# Binder variants against [ribosomal protein uS5]-alanine N-acetyltransferase

The target was [ribosomal protein uS5]-alanine N-acetyltransferase from Yersiniaceae.

Target sequence: MELAVTGASFYLKILGPEDTAIVHAYFRDNAGHLAPWEPLRPADFYSTETLRKRLTNAFDEAAAGTAFQFGIISRETGDMLGACNFTGIARGAFQACHLGYSVAENEQGKGLMHRALETAISYLFREQGLHRIMASYIPDNVKSERVLHRLGFEREGYARSYLKIAGRWQDHVLTALINPQDNA

Starting minibinder: MTKEERLALFKNPAFQNIMDQLKDGKSRKLVVEMGRLFVVYRKLAPEIKKEMLEFLDEFERRLAEGASDEELRALVEKAMERLKRLAEAQ

This is the structural model for those sequences.
């Protein structure tokens, strides 16, 4: 499943097992600049066999409507330029999920993530019927703060020792975005 | 494939959601695309795979022709009946 991004040289794709090679290359080539902001990973995390199984599960979660892992794919090269991941979708009275994202080092500062997230968030609100999307960031991650602020995420709190990132328990700023079409 | 393996399809959360969204969902065109990928990514018995793909093709055609919600629901229900018969057969 693909989402067009108006006027962009890229599109969003629900990742699946056929995408193993481009996802493997993305993680391999970008591990260094992402490492300060991510949990430590097991030694076999990048193995092709493990990744194929993880992507099969990711597709199944998207098909079930319980998580959406989008790859940002170049129309020109077919390479993966970034990821937009919506996880922990809970329905009923909650209608909410968590957002995580990353971008390739050579794609930073180009406005790619803002455009990709606008499209993916619109899909989650309009097509999946979510009311609320939550995102958190380590206070020193100013790039993440700027992306979330520009998208209209509002601060809701500060969580002490929230997640183990880069081998240390780290505080996070908690933010959320409310579906503007889901009025009172 | 064993009968148990064939019947496991109907307990699969992805399959359940795909069929529910085709029946009553907002984005039927996108869900047809997801349904085709589900069939590609999964080991299904050949007769079940064939029935799934033929159903999705017919559904997409009827959707494009402006079929009513009631007509599209009926297509899904008929497909579920045929798939259950195929899964329970031998």
């Amino acid at each position: 499943m693909e989402l067009a991004v108006t006027g962009a040289s890229f599109y969003l794709k629900i990742l699946g097992p056929e995408d193993t090679a481009i996802v493997h290359a993305y993680f391999r080539d970008n591990a260094g600049h992402l490492a300060p902001w991510e949990p430590l990973r097991p030694a076999d995390f990048y193995s092709t066999e493990t990744l194929r199984k993880r992507l099969t599960n990711a597709f199944d979660e998207a098909a079930a409507g319980t998580a959406f892992q989008f790859g940002i794919i170049s129309r020109e090269t077919g390479d993966m330029l970034g990821a937009c991941n919506f996880t922990g979708i809970a329905r009923g009275a909650f209608q909410a999920c968590h957002l995580g994202y990353s971008v390739a080092e050579n794609e930073q500062g180009k406005g790619l993530m803002h455009r990709a997230l606008e499209t993916a968030i619109s899909y989650l609100f309009r097509e999946q019927g979510l009311h609320r999307i939550m995102a958190s960031y380590i206070p020193d991650n100013v790039k993440s703060e700027r992306v979330l602020h520009r998208l209209g995420f509002e601060r809701e709190g500060y969580a002490r020792s929230y997640l183990k990132i880069a081998g240390r328990w780290q505080d996070h700023v908690l933010t959320a975005l409310i579906n503007p079409q889901d009025n009172a | 494939m064993t009968k148990e393996e064939r019947l496991a399809l109907f307990k699969n959360p992805a399959f359940q959601n795909i069929m529910d969204q085709l029946k009553d969902g907002k984005s039927r065109k996108l869900v047809v695309e997801m349904g085709r990928l589900f069939v590609v990514y999964r080991k299904l018995a050949p007769e079940i795979k064939k029935e799934m793909l033929e159903f999705l093709d017919e559904f997409e055609r009827r959707l494009a022709e402006g079929a009513s919600d009631e007509e599209l629901r009926a297509l899904v229900e008929k497909a579920m009946e045929r798939l259950k018969r195929l899964a329970e057969a031998q």

None of these binders was made or assayed; all structures and binding effects are predictions.

## Round 1: Glu33→Phe

Glu33, on binder helix 3, only grazed the target's Met1 and Glu2. Checked in silico, phenylalanine here looked like a major downgrade, so the start remained the reference. No reliable pose emerged, though a rigid ring may have crowded the target's N-terminus.

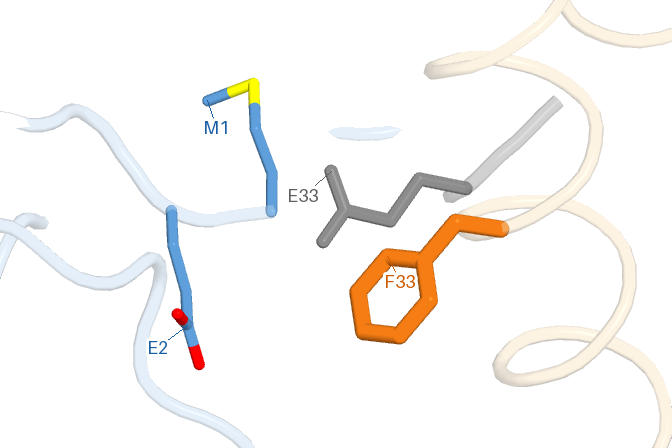
Glu33→Phe beside target Met1 and Glu2, with the old side chain gray, the new one orange and target residues blue. In every panel, a dashed line is a polar contact in that particular model; the text goes by what most predictions agree on, which may be fewer bonds.

## Round 2: Glu33→Ser/Arg42→Lys

Glu33 was shortened, while Arg42, a binder loop residue salt-bridged to target Asp60, became lysine. Predicted binding improved, and this became the reference. Ser33 just brushed target Met1, and Lys42 kept the bridge. Shedding bulk or negative charge near target Glu2 may have helped, but the swaps were not separated.

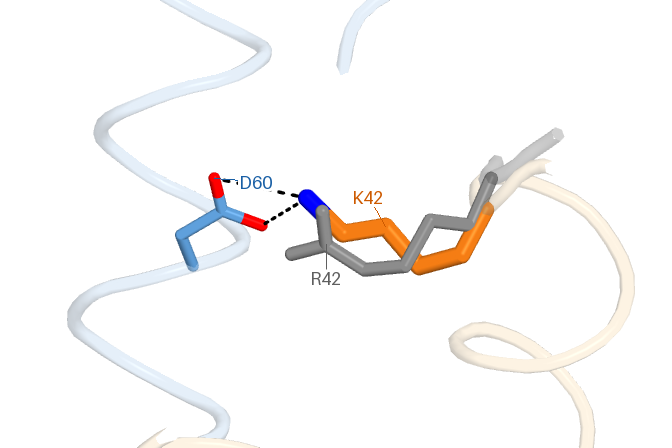
Arg42→Lys beside target Asp60.

## Round 3: Val40→Lys/Lys42→Arg

Val40, on binder helix 3, had no lasting target contact, while Lys42 paired with target Asp60. The variant's modelled binding was judged better than the reference's, and both swaps were kept. Lys40 formed a salt bridge to target Glu18, and the restored arginine still held Asp60. The added charge pair was a plausible cause, although arginine may have contributed.

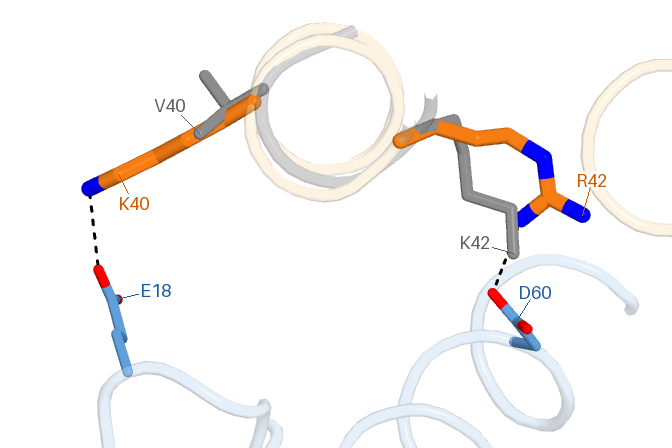
Val40→Lys/Lys42→Arg with target Glu18 and Asp60.

## Round 4: Leu30→Tyr

Leu30, early in binder helix 3, rested against target Met1, Leu3 and Tyr123. With tyrosine, computed binding went up, giving a new reference. Tyr30 kept those partners and reached target Glu127, while binder Ser33 gained a hydrogen bond to the Met1 backbone. A longer aromatic side chain with a polar tip probably suited this hydrophobic patch and its acidic edge.

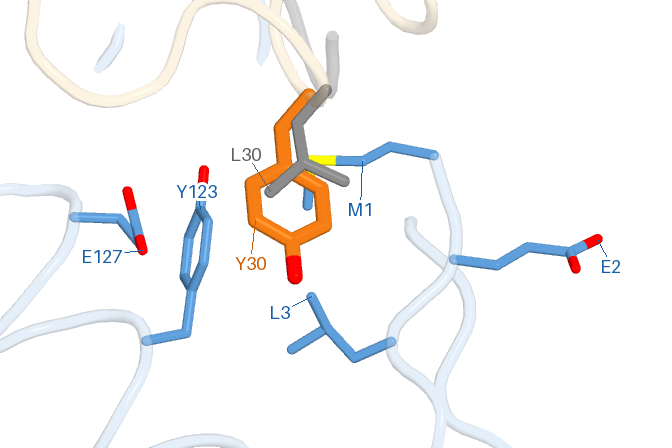
Leu30→Tyr among target Met1, Glu2, Leu3, Tyr123 and Glu127.

## Round 5: Lys29→Glu/Tyr41→Asn

On binder helix 3, Lys29 had no regular target partner, whereas Tyr41 lay against target Gly16, Pro17, Glu18 and Phe59 and hydrogen-bonded to Glu18. The variant's predicted association was strongly disfavored relative to the reference. It could not be placed reliably, but losing the ring seemed likelier to matter than reversing a peripheral charge.

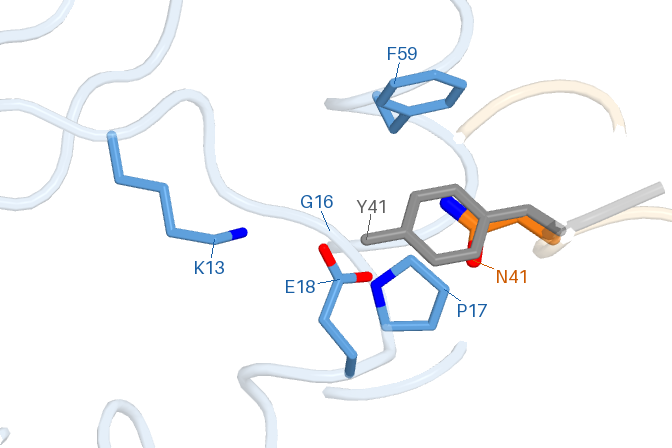
Tyr41→Asn near target Gly16, Pro17, Glu18 and Phe59.

## Round 6: Met34→Trp/Tyr41→Asn

The same Tyr41 swap came with a change to binder Met34, which nestled mid-helix among target Met1, Ile14, Phe59, Ala62 and Ala63. In silico, this looked like a severe step down. There was no trustworthy pose. Tryptophan may have overfilled the space around the flexible methionine, though the missing tyrosine could have sufficed.

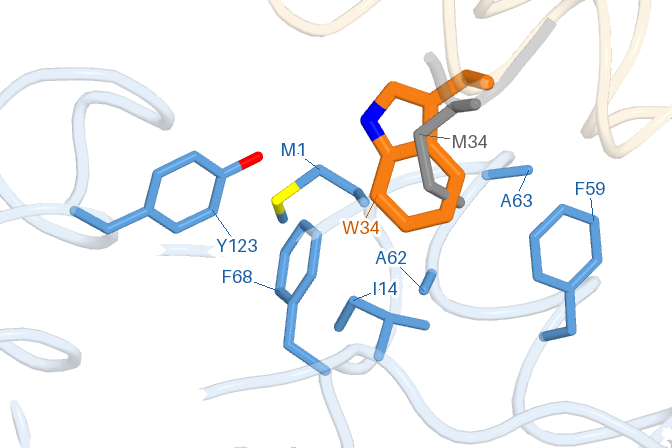
Met34→Trp among target Met1, Ile14, Phe59, Ala62 and Ala63.

## Round 7: Leu37→Phe

Leu37, one turn further along the binder helix, leaned on target Phe59. Expected binding after the swap was sharply reduced. No convincing complex formed; perhaps the larger ring could not fit where binder Met34, Phe38 and Tyr41 already surrounded Phe59.

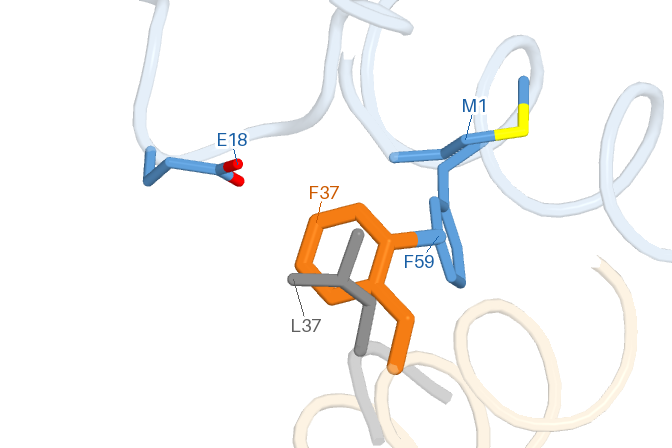
Leu37→Phe near target Met1, Glu18 and Phe59.

## Round 8: Leu37→Lys/Arg42→His

Binder Leu37 touched target Phe59, and Arg42 bridged to target Asp60. Set against the reference, the variant's computed binding was judged far worse. Lys37 still met Phe59 and added a salt bridge to target Glu18. His42 hydrogen-bonded to Asp60, which binder Ala14 now touched too. These contacts probably could not repay putting a charge in a hydrophobic cluster and giving up the Asp60 bridge.

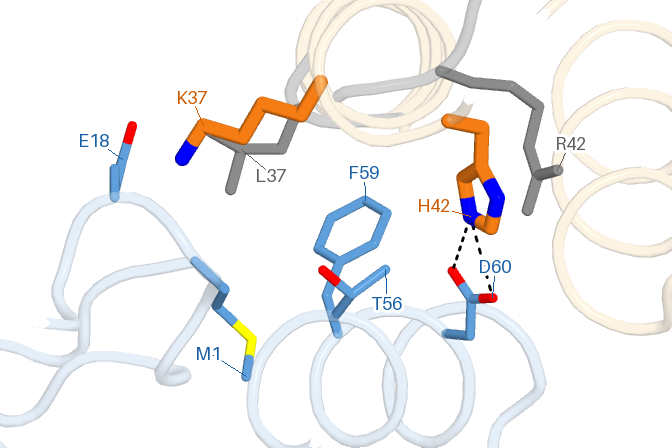
Leu37→Lys/Arg42→His with target Glu18, Phe59 and Asp60.

## Round 9: Pro13→Tyr/Tyr41→Phe

Pro13, on binder helix 2, skimmed target Ala64, while Tyr41 hydrogen-bonded to target Glu18. With both replaced, predicted binding went down steeply, and the pose was uncertain. Phenylalanine lacks the hydroxyl for that bond, but exchanging proline for a bulky ring could also have hurt.

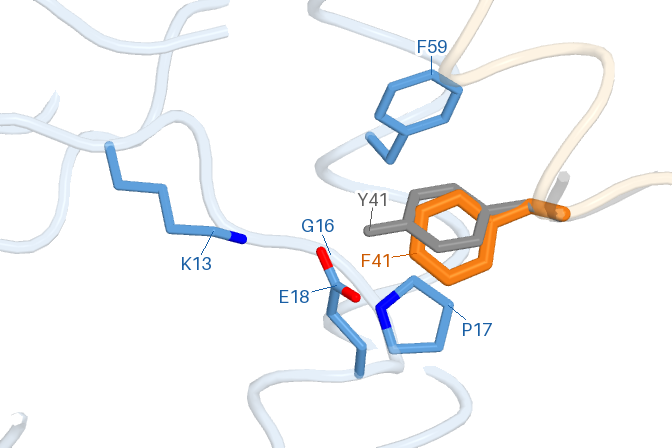
Tyr41→Phe laid onto the reference's pose, near target Pro17, Glu18 and Phe59.

## Round 10: Tyr41→Arg

Here the binder's only change was to the tyrosine lying across target Gly16, Pro17, Glu18 and Phe59. Modelled association was heavily disfavored relative to the reference, with no dependable pose. Arginine could in principle pair with Glu18, so charge apparently could not substitute for the ring's fit.

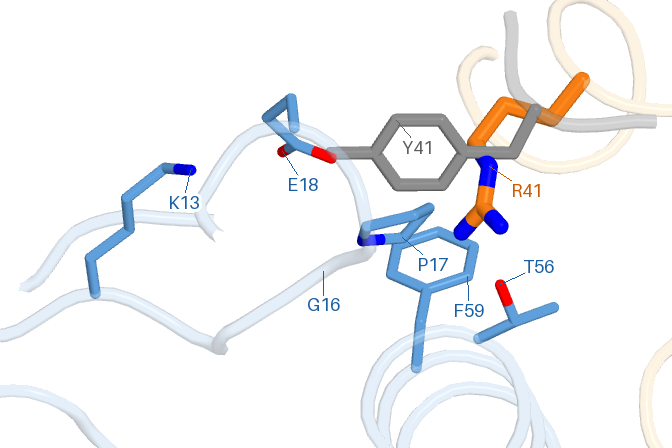
Tyr41→Arg near target Lys13, Pro17, Glu18 and Phe59.

## Round 11: Pro13→Gln/Ser33→Leu

Binder Pro13 lightly touched target Ala64, and Ser33 sat against target Met1, bonded to its backbone. The computed check showed a large downgrade and left the pose unresolved. Leucine adds bulk and removes the hydroxyl, so, like phenylalanine earlier, it may have fitted poorly at 33. The proline swap clouded that reading.

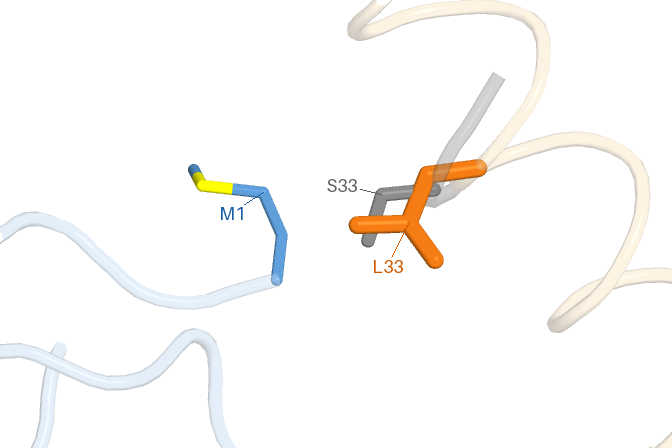
Ser33→Leu beside target Met1.

## Round 12: Ser27→Tyr/Leu37→Ala

Ser27, in a binder loop, hydrogen-bonded to the backbone and side chain of target Glu127, while Leu37 covered target Phe59. Predicted binding afterwards was greatly reduced. No credible pose remained to inspect, but tyrosine may have been too long for those bonds, or alanine too short for Phe59.

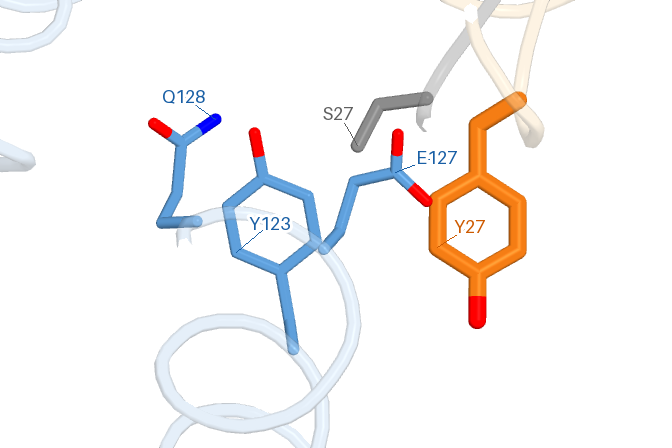
Ser27→Tyr near target Tyr123, Glu127 and Gln128.

## Round 13: Tyr41→His/Arg42→Asp

These binder neighbors had held target Glu18 and Asp60, respectively. The variant's expected binding was judged much poorer than the reference's. His41 kept the Glu18 hydrogen bond and touched target Pro17 and Phe59, but no longer Gly16, and Asp42 found no stable partner. The binder also lost the Lys40 bridge, the Ser33 hydrogen bond and Phe38's contact with Phe59. Repulsion from Asp60 and a smaller ring plausibly loosened the whole helix's seating.

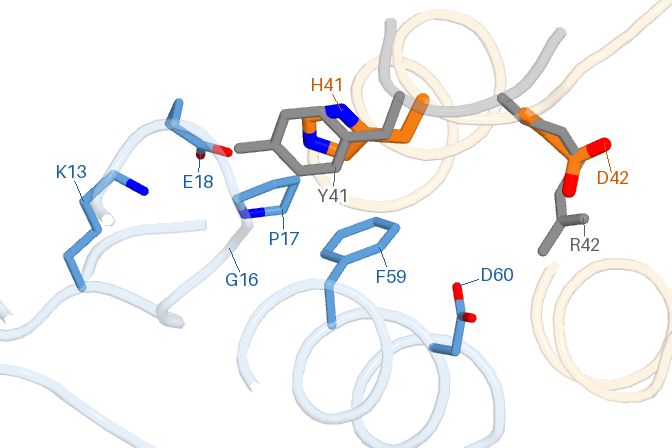
Tyr41→His/Arg42→Asp with target Pro17, Glu18, Phe59 and Asp60.

## Round 14: Asn12→Asp/Tyr30→Gln

Binder loop residue Asn12 made no persistent contact, while Tyr30 spanned target Met1, Leu3, Tyr123 and Glu127. Modelled binding fell a long way. Asp12 stayed unengaged and Gln30 reached only Met1. Binder Ser33 lost its hydrogen bond, and Tyr41 its contact with target Gly16. Uncovering the hydrophobic patch was the likelier cause.

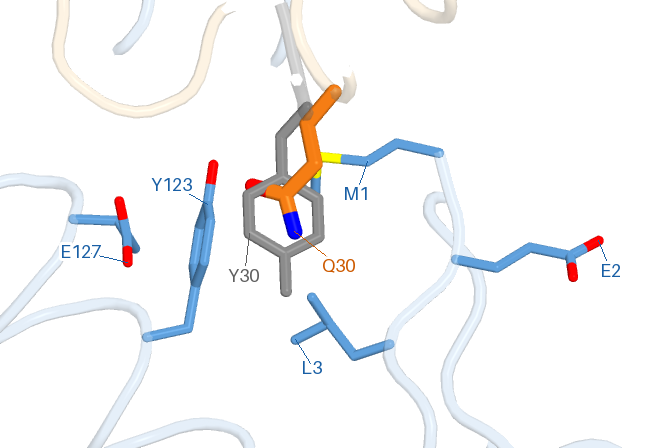
Tyr30→Gln among target Met1, Leu3, Tyr123 and Glu127.

## Round 15: Lys40→Tyr/Tyr41→Phe

Both binder residues had engaged target Glu18, Lys40 by salt bridge and Tyr41 by hydrogen bond. Association was predicted to be far less favorable than for the reference. No pose was well defined, but the swaps removed both the charge and the hydroxyl that had served Glu18, probably leaving it poorly paired.

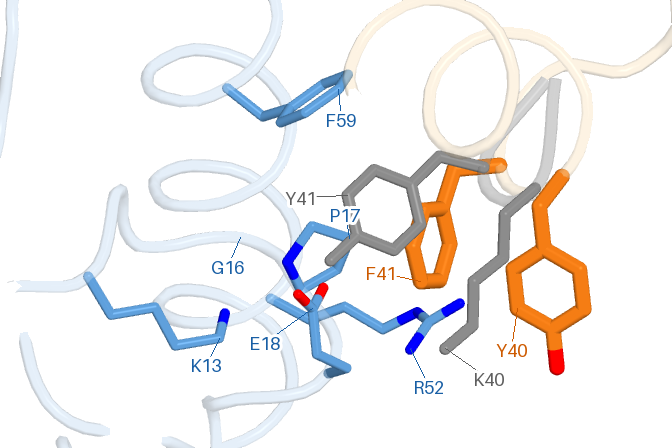
Lys40→Tyr/Tyr41→Phe near target Pro17, Glu18, Arg52 and Phe59.

## Round 16: Tyr30→Met

Binder Tyr30, covering target Met1, Leu3, Tyr123 and Glu127, was swapped alone. In silico, methionine looked like a substantial downgrade. It kept the hydrophobic partners but, like the original leucine, missed Glu127. The binder also lost Ser33's hydrogen bond and the contacts of Phe38 with target Phe59 and Tyr41 with target Gly16, suggesting that Tyr30 helped seat the entire helix.

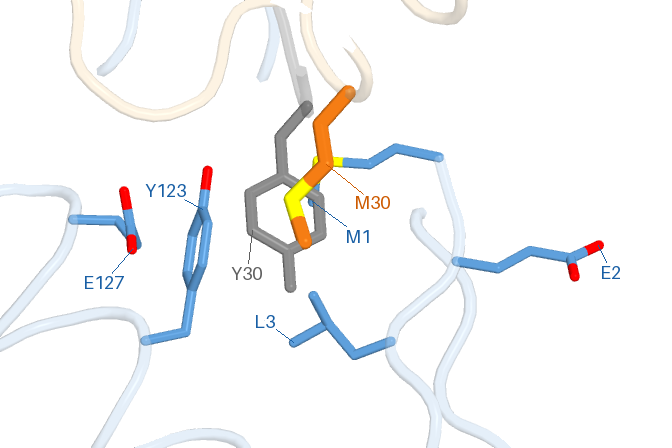
Tyr30→Met among target Met1, Leu3, Tyr123 and Glu127.

## What the target wants

The best design came from round 4. It carried Leu30→Tyr/Glu33→Ser/Val40→Lys, had a confidently modelled interface and was predicted to bind far better than the start.

Final sequence: MTKEERLALFKNPAFQNIMDQLKDGKSRKYVVSMGRLFVKYRKLAPEIKKEMLEFLDEFERRLAEGASDEELRALVEKAMERLKRLAEAQ

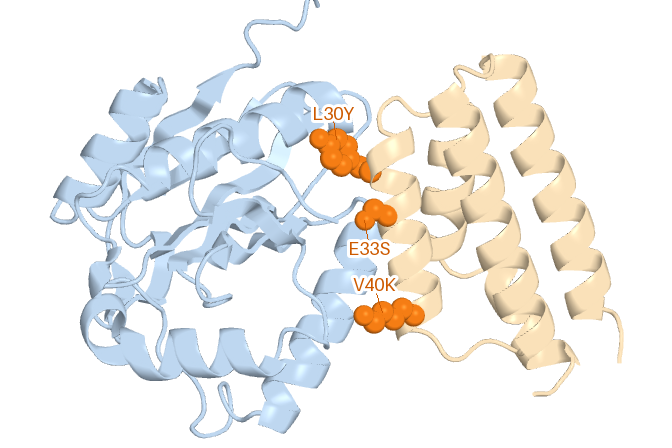
The final complex, target pale blue and binder pale orange, with side chains that differ from the start as orange spheres.

The predictions favored an interface carried by binder helix 3, with Met34, Leu37, Phe38 and Tyr41 gathered around target Phe59. They preferred tyrosine at 30, spanning target Met1, Leu3, Tyr123 and Glu127, and at 41, combining ring packing with a hydrogen bond to target Glu18.

Around that core, the favored design had positive side chains at 40 and 42 for target Glu18 and Asp60, and small hydrogen-bonding serines at 27 and 33 for target Glu127 and Met1. Binder Ala14 and Asn17 added contacts around target Ala63 but, like Phe38, were never varied.

Single swaps argued against phenylalanine at 33 or 37, methionine at 30 and arginine at 41. Paired swaps suggested, less firmly, avoiding bulk at 27, charge at 37, an acid at 42 and loss of the hydroxyl at 41.